Researcher: A tryptophan sits on a strand of our target, a Uma2 family endonuclease from Jiangellaceae, possibly just one domain of it. A 63-residue minibinder is designed against that site.

Target: MVVVDMPAVELPASSRWWTFDDLLALPESDWRFEIVDGGLLMTPGPGLWHESVSDILRRRLWDALPSGLRILGPVTVDMDPTYLIPDLMVLPHDVVRRGGAKAMAADALIVIEIVSPASASVDRILKPAKYAEAGIPHFWRVEFQPELSLTAYALPEGTSSYTELGTWTAGQTAPIRAPFEVDIDVSELAPDR

Starting binder: MLQFDIEILKSSIGEVLEKLEELAKALAESPDDDIIILVHKLPDPGDPNKVRLRPTIIVRPNN

Computed backbone of the complex, before any changes:
């Protein structure tokens, strides 16, 4: 641990915790800003491979969504005092139609993280733990380095930890059956297609 | 792990966060290293209208 003397930051609010309004007031950055238990979390922003995987997956899910569901992202999920930004989220159309700057955890049916190497521990461990604590019923993790994979998780009723349903790699098809049915050809998610 | 207190006058928080980003990248040995910056607010003992920032920087190899 290194201690460095730095000038004080003057903030108009007296809150000792970072808030969503604090995030809205920050200048634009290539880094992602989130809040974990009232602390500001900064991670490097995604690269082009991450964006490509996200775009392909969004399109595939859009084609399979039942009437009444929508896929969005990135969008903030409010789990006060935690505010995280999944790469993709599936939620009811009625919620989207109401608008607003963020979704509540109770609105989310699936949250999806597409793991970048530079933020891997956050995407693999921290965020899923928070999503499960908030009761979000489905969590997916997509990896593309070193190998392409999709892992689906479900939250068993009355629990606060996800159960892995399966992991599929390139050449395999993920047979998703809840909260809706879709077969995902994992090879099609490749960022260099 | 790098942890330190930051004190900046007025609304320079964006400049502090940018310097934290630069420092974290300088500590990384690879563009694929896992980087986490966590910043907590601390009260300024001399001024109730100010806060100090306590950043923690973690850089780990990402195998």
């Amino acid at each position: 641990m290194v201690v460095v003397d730095m000038p004080a930051v003057e903030l108009p609010a007296s809150s000792r915790w970072w808030t969503f309004d604090d995030l809205l007031a920050l200048p634009e950055s290539d880094w992602r800003f989130e809040i974990v238990d009232g602390g500001l979390l900064m991670t490097p922003g995604p690269g082009l491979w991450h964006e490509s995987v996200s775009d392909i997956l969004r399109r595939r899910l859009w084609d399979a969504l039942p009437s009444g569901l929508r896929i969005l992202g990135p969008v903030t999920v409010d789990m006060d005092p935690t505010y995280l930004i999944p790469d993709l989220m599936v939620l009811p159309h009625d919620v989207v139609r109401r608008g607003g700057a963020k979704a509540m955890a109770a609105d989310a049916l699936i949250v999806i993280e597409i793991v970048s190497p530079a933020s891997a521990s956050v995407d693999r461990i921290l965020k899923p733990a928070k999503y499960a604590e908030a009761g979000i019923p489905h969590f997916w993790r997509v990896e593309f380095q070193p190998e392409l994979s999709l892992t689906a998780y479900a939250l068993p009723e009355g629990t606060s930890s996800y159960t892995e349903l399966g992991t599929w790699t390139a050449g395999q098809t993920a047979p998703i059956r809840a909260p809706f049915e879709v077969d995902i050809d994992v090879s099609e998610l490749a960022p260099d297609r | 792990m790098l942890q330190f207190d930051i004190e900046i006058l007025k609304s320079s928080i964006g400049e502090v966060l940018e310097k934290l980003e630069e420092l974290a990248k300088a500590l990384a040995e690879s563009p694929d290293d896992d980087i986490i910056i966590l910043v907590h607010k601390l009260p300024d003992p001399g001024d109730p209208n100010k806060v100090r920032l306590r950043p923690t920087i973690i850089v780990r190899p990402n195998n």

Modeller: All structures and binding effects here are computed, not measured. The binder's second strand pairs with the target's backbone at Leu40 and Met42, while its helix lies against that tryptophan, Trp31. Each variant is compared with the incumbent, the best design so far.

Researcher: Claim: the V51L variant binds better than the starting design. Agree or disagree?

Modeller: Disagree; it is predicted to be about equal. On the binder's third strand, valine and leucine both rest against target Leu11, so the extra carbon seems to add little.

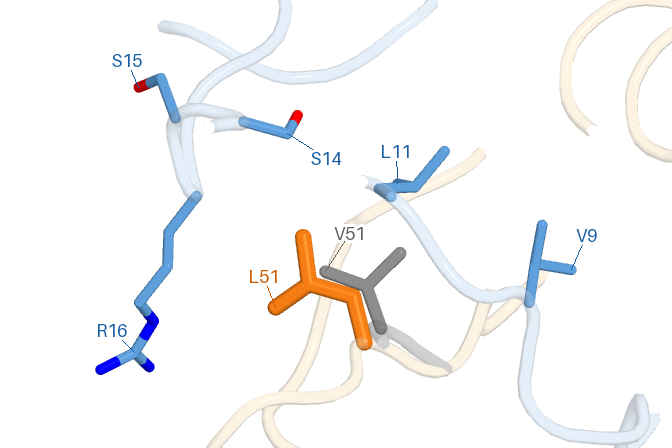
V51L near target Leu11, with the old side chain gray, the new one orange and target residues blue. Dashes in these pictures mark polar contacts in a single prediction; the text goes by what most predictions agree on, which may be fewer bonds.

Researcher: Where does K10E with E21Q land relative to the incumbent?

Modeller: On par, in the prediction. Helix position 10 makes no lasting contact with either charge. Binder Gln21 still lies against target Trp31 and Met42 but loses the glutamate's hydrogen bond to Ser29, which suggests that bond is dispensable.

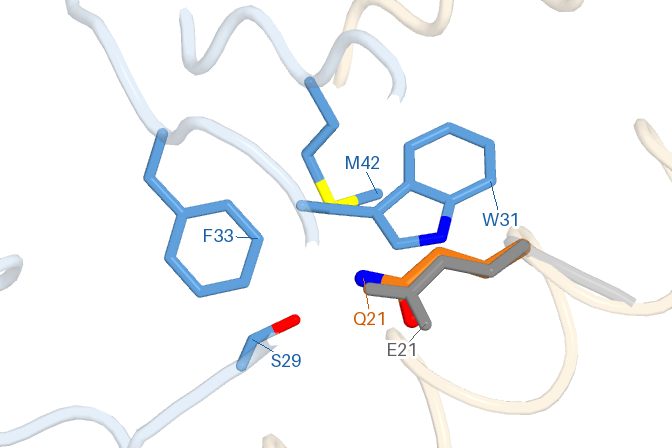
E21Q with target Ser29, Trp31 and Met42.

Researcher: Would Q3S with I8V make binding worse or better?

Modeller: Neither, as modelled. Both sit on the first strand, where position 3 stays clear of the target. Binder Val8 keeps target Val9 but gives up Pro7 and a backbone hydrogen bond to Ala8, at no apparent cost.

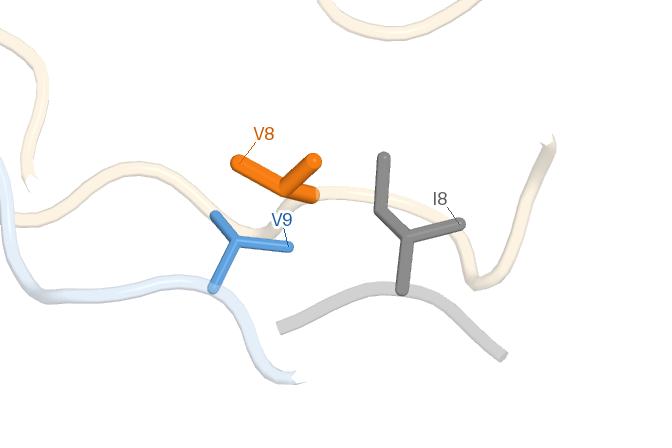
I8V beside target Val9, with the old binder laid onto the new pose.

Researcher: Does F4L with L17G strengthen or weaken the complex?

Modeller: It is predicted to weaken it greatly. Position 4 only grazes the target either way. Binder Leu17 reaches from the helix into a hydrophobic patch of target Leu26, Leu40 and Met42, whereas glycine just brushes Phe33 and Met42. Glycine probably leaves a cavity and loosens the helix, though the edits aren't separated.

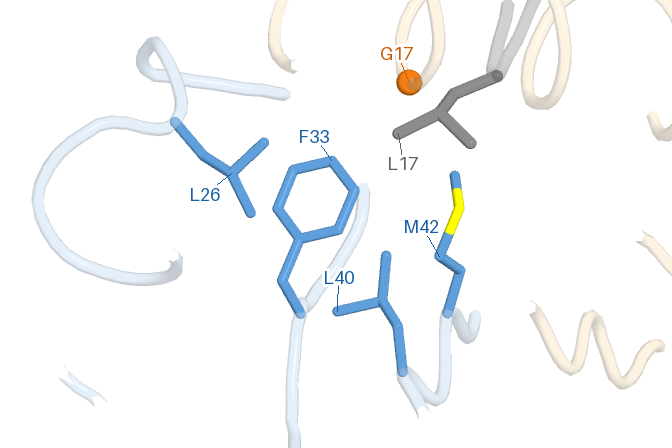
L17G with target Leu26, Phe33, Leu40 and Met42.

Researcher: Does I6G with L17A make the binder stick better?

Modeller: No, predicted binding is far worse. The incumbent's Ile6 meets target Met6 and its Leu17 fills the hydrophobic patch, but the variant cannot be placed reliably. Both edits strip away nonpolar surface, and either could be responsible.

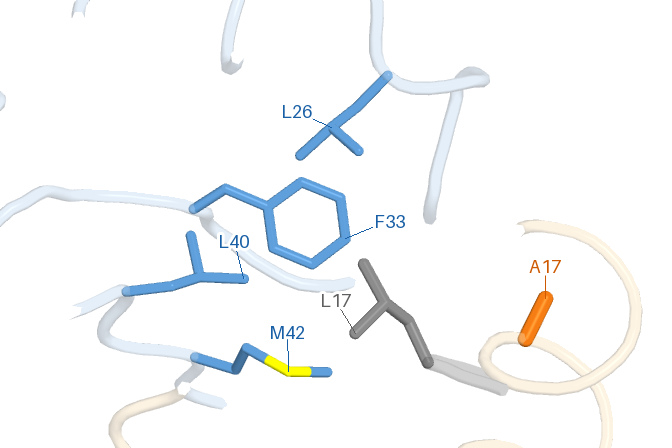
L17A laid onto the earlier design's pose, near target Leu26, Leu40 and Met42.

Researcher: Claim: K25R with I35T beats the incumbent. Agree?

Modeller: Disagree; the predictions are about equal. On the helix, Arg25 touches target Trp31 more lightly than lysine does. On the second strand, Thr35 is branched like isoleucine and preserves its contacts with target Trp31 and Pro44 and its backbone bond to Ala118. The starting design remains the incumbent.

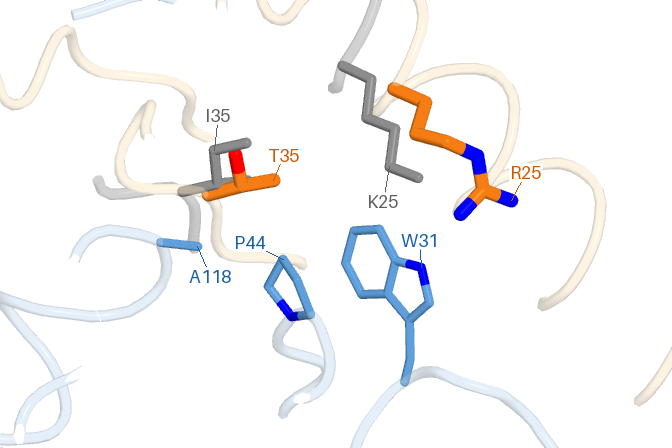
I35T and K25R with target Trp31, Pro44 and Ala118.

Researcher: Where does D34E with I35K land?

Modeller: Above the incumbent in predicted binding, so both edits carry forward. Binder Glu34 keeps the aspartate's hydrogen bonds to the target's Ala120 and Ser121 backbone and to Ser121's side chain, adding contact with Ala118, Ser119 and Ser121. An acid suits the start of a helix, where backbone NH groups are exposed, and the longer one may fit more snugly. Binder Lys35 loses target Trp31 but retains Pro44 and the Ala118 bond. The pose also shifts, and neither edit can take sole credit.

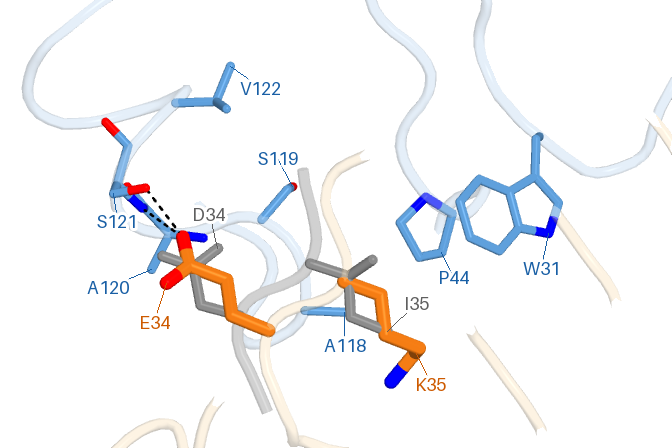
D34E and I35K with target Trp31, Pro44 and Ala118 through Val122.

Researcher: Would A24F make binding worse or better?

Modeller: Much worse, by prediction. Alanine and phenylalanine at this helix position both touch target Trp31, but in the variant binder Leu17 trades target Leu40 for Phe33, and binder Leu38 and Val51 lose contacts. The ring is probably too bulky and disturbs how the helix sits.

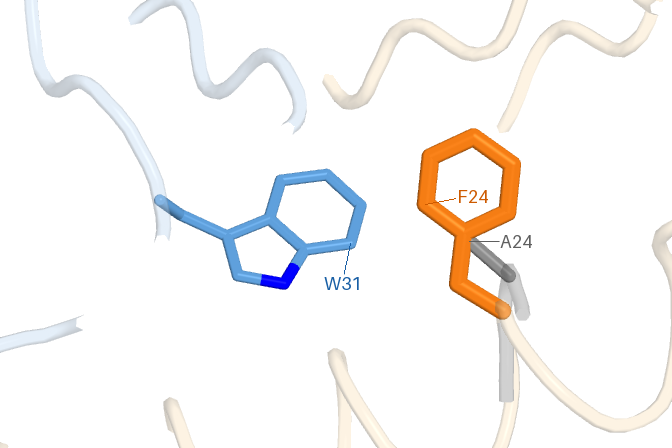
A24F beside target Trp31.

Researcher: Does F4M strengthen or weaken the complex?

Modeller: Neither, in the model. Neither side chain holds a steady contact from the first strand. That tolerance hints that L17G was the costly half of the earlier F4L pair.

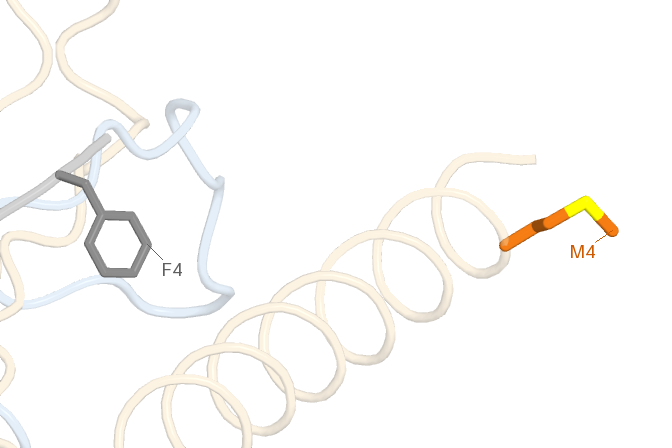
F4M, with the old binder laid onto the new pose and no target residue close enough to draw.

Researcher: Does E21M improve binding?

Modeller: No, predicted binding stays roughly where it was. Binder Met21 gives up the hydrogen bond to target Ser29, keeps Trp31 and Met42, and adds Phe33 as the pose shifts. As with glutamine, covering that surface may be enough.

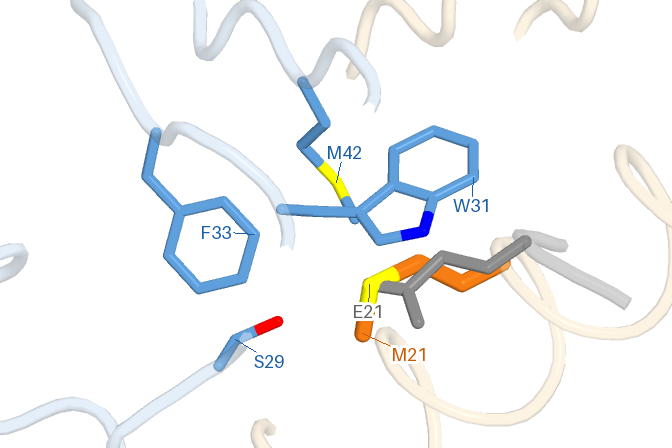
E21M with target Ser29, Trp31, Phe33 and Met42.

Researcher: Claim: K25E with T56V makes a better binder. Agree?

Modeller: Disagree; it is computed to be about equal. Binder Glu25 lies more fully against target Trp31 than the lysine, with no evident penalty for reversing the charge. On the third strand, Val56 swaps threonine's contact with target Met1 for glancing ones with Val3, Val4 and Asp5. The pose moves, but the incumbent stays.

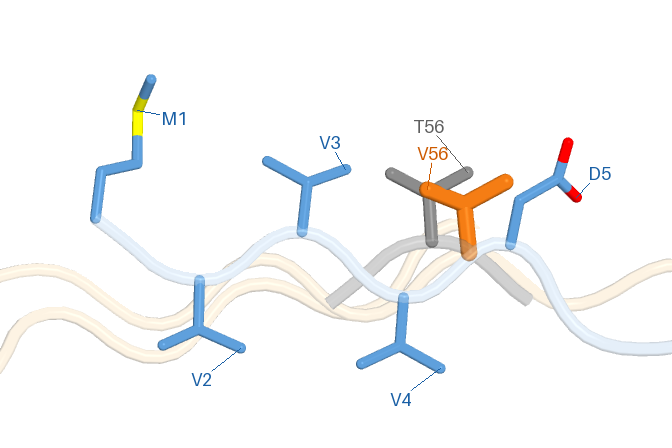
T56V near target Met1 through Asp5.

Researcher: Where does Q3R with L17K land?

Modeller: Far below the incumbent, by prediction. Position 3 again makes no lasting contact. Binder Lys17 keeps target Met42 but exchanges Leu26 and Leu40 for Pro27 and Phe33. Burying a charge is costly, so the lysine likely leaves the hydrophobic patch poorly filled, although it isn't tried alone.

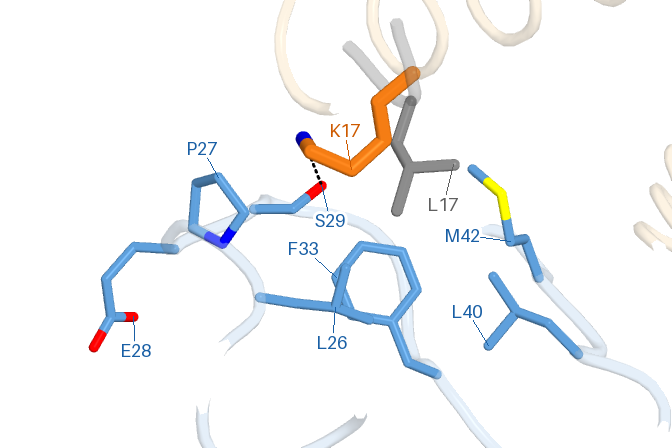
L17K with target Leu26, Pro27, Phe33, Leu40 and Met42.

Researcher: Would G14P make binding worse or better?

Modeller: Better, in the prediction, and it joins the incumbent. The binder's glycine only skims target Pro27, while proline settles against it. Proline often breaks helices, but near the start of one, as here, it can fit and may stiffen the backbone. The pose shifts too, bringing binder Val39 against target Trp18 and binder His40 against Leu11, while binder Ile13 loses contacts.

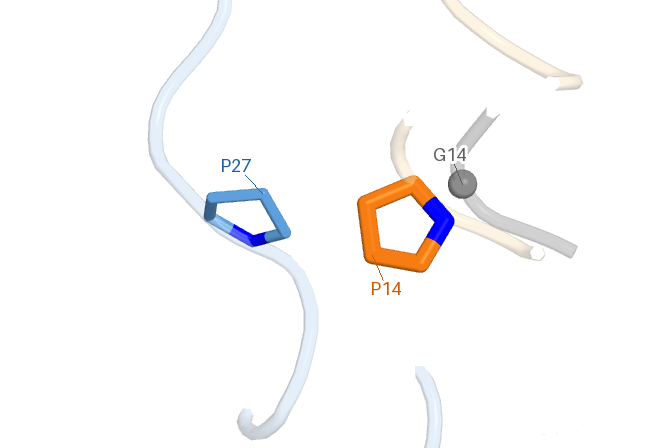
G14P beside target Pro27.

Researcher: Does A24E with K41Y strengthen or weaken the complex?

Modeller: The model says it weakens it. Binder Glu24 presses on target Trp31 more than alanine does. On the second strand, Tyr41 keeps target Arg16 and Trp18 and adds Trp17, but loses the lysine's salt bridge to Asp22 and backbone hydrogen bond to Ser15. Those losses, crowding at position 24, or both could explain it.

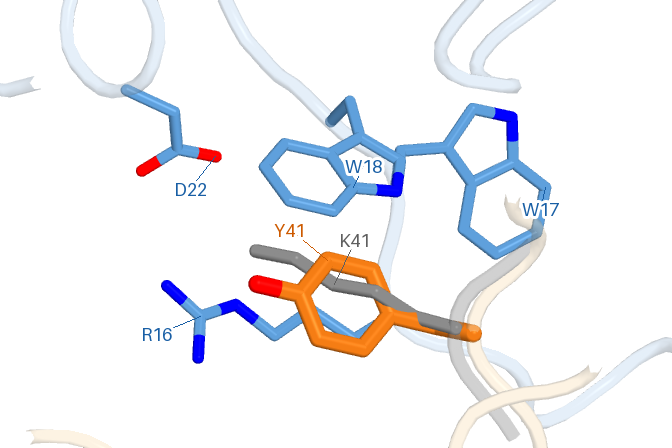
K41Y with target Arg16, Trp17, Trp18 and Asp22.

Researcher: Does P14W with H40Y make the binder stick better?

Modeller: No, predicted binding is far worse. Binder Trp14 touches target Leu26 as well as Pro27, while binder Tyr40, on the second strand, meets target Gly39 instead of Leu11. The pose shifts. Extra bulk or the loss of proline's rigidity may be responsible, but the contacts don't settle it.

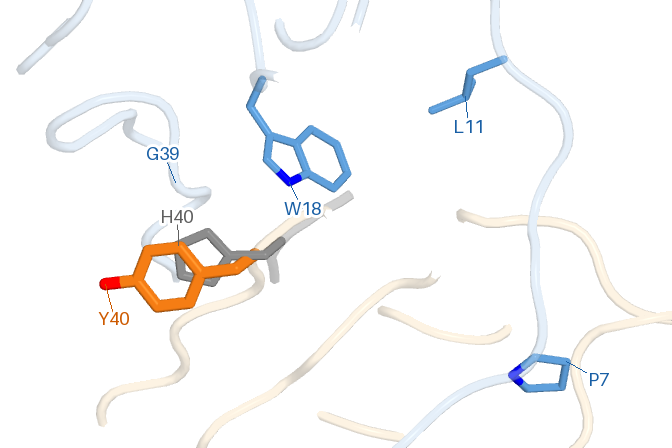
H40Y with target Leu11, Trp18 and Gly39.

Researcher: Which design is best overall?

Modeller: The one carrying G14P, D34E and I35K. It is predicted to bind far better than the start, with a confidently modelled interface.

Final binder: MLQFDIEILKSSIPEVLEKLEELAKALAESPDDEKIILVHKLPDPGDPNKVRLRPTIIVRPNN

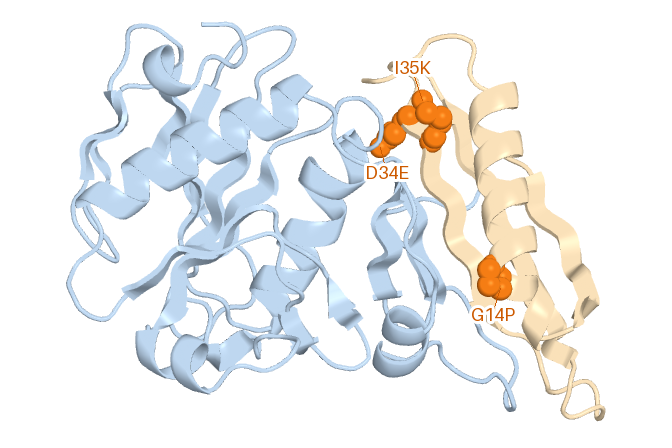
The final complex, with the target pale blue, the binder pale orange and side chains that differ from the start as orange spheres.

Researcher: What does this target want from a binder?

Modeller: The predictions favor a paired strand beside a closely fitted helix. On the strand, binder Ile37 and Val39 bond to the backbone of target Met42 and Leu40, though neither is varied here. At one end, they favor Glu34, together with Lys35, against the target's Ala118 to Ser121 stretch. At the other, they tentatively favor Lys41 facing target Asp22.

On the helix, they favor proline at 14 against target Pro27, leucine at 17 in the hydrophobic patch, and a small residue at 24 beside target Trp31. Binder positions 21 and 25 accept several side chains, and 4 and 51 tolerate the swaps tried.

The clearest thing to avoid is a bulky ring at 24. On the evidence of paired edits, the predictions also disfavor shrinking or charging Leu17, and putting tryptophan at 14 together with tyrosine at 40.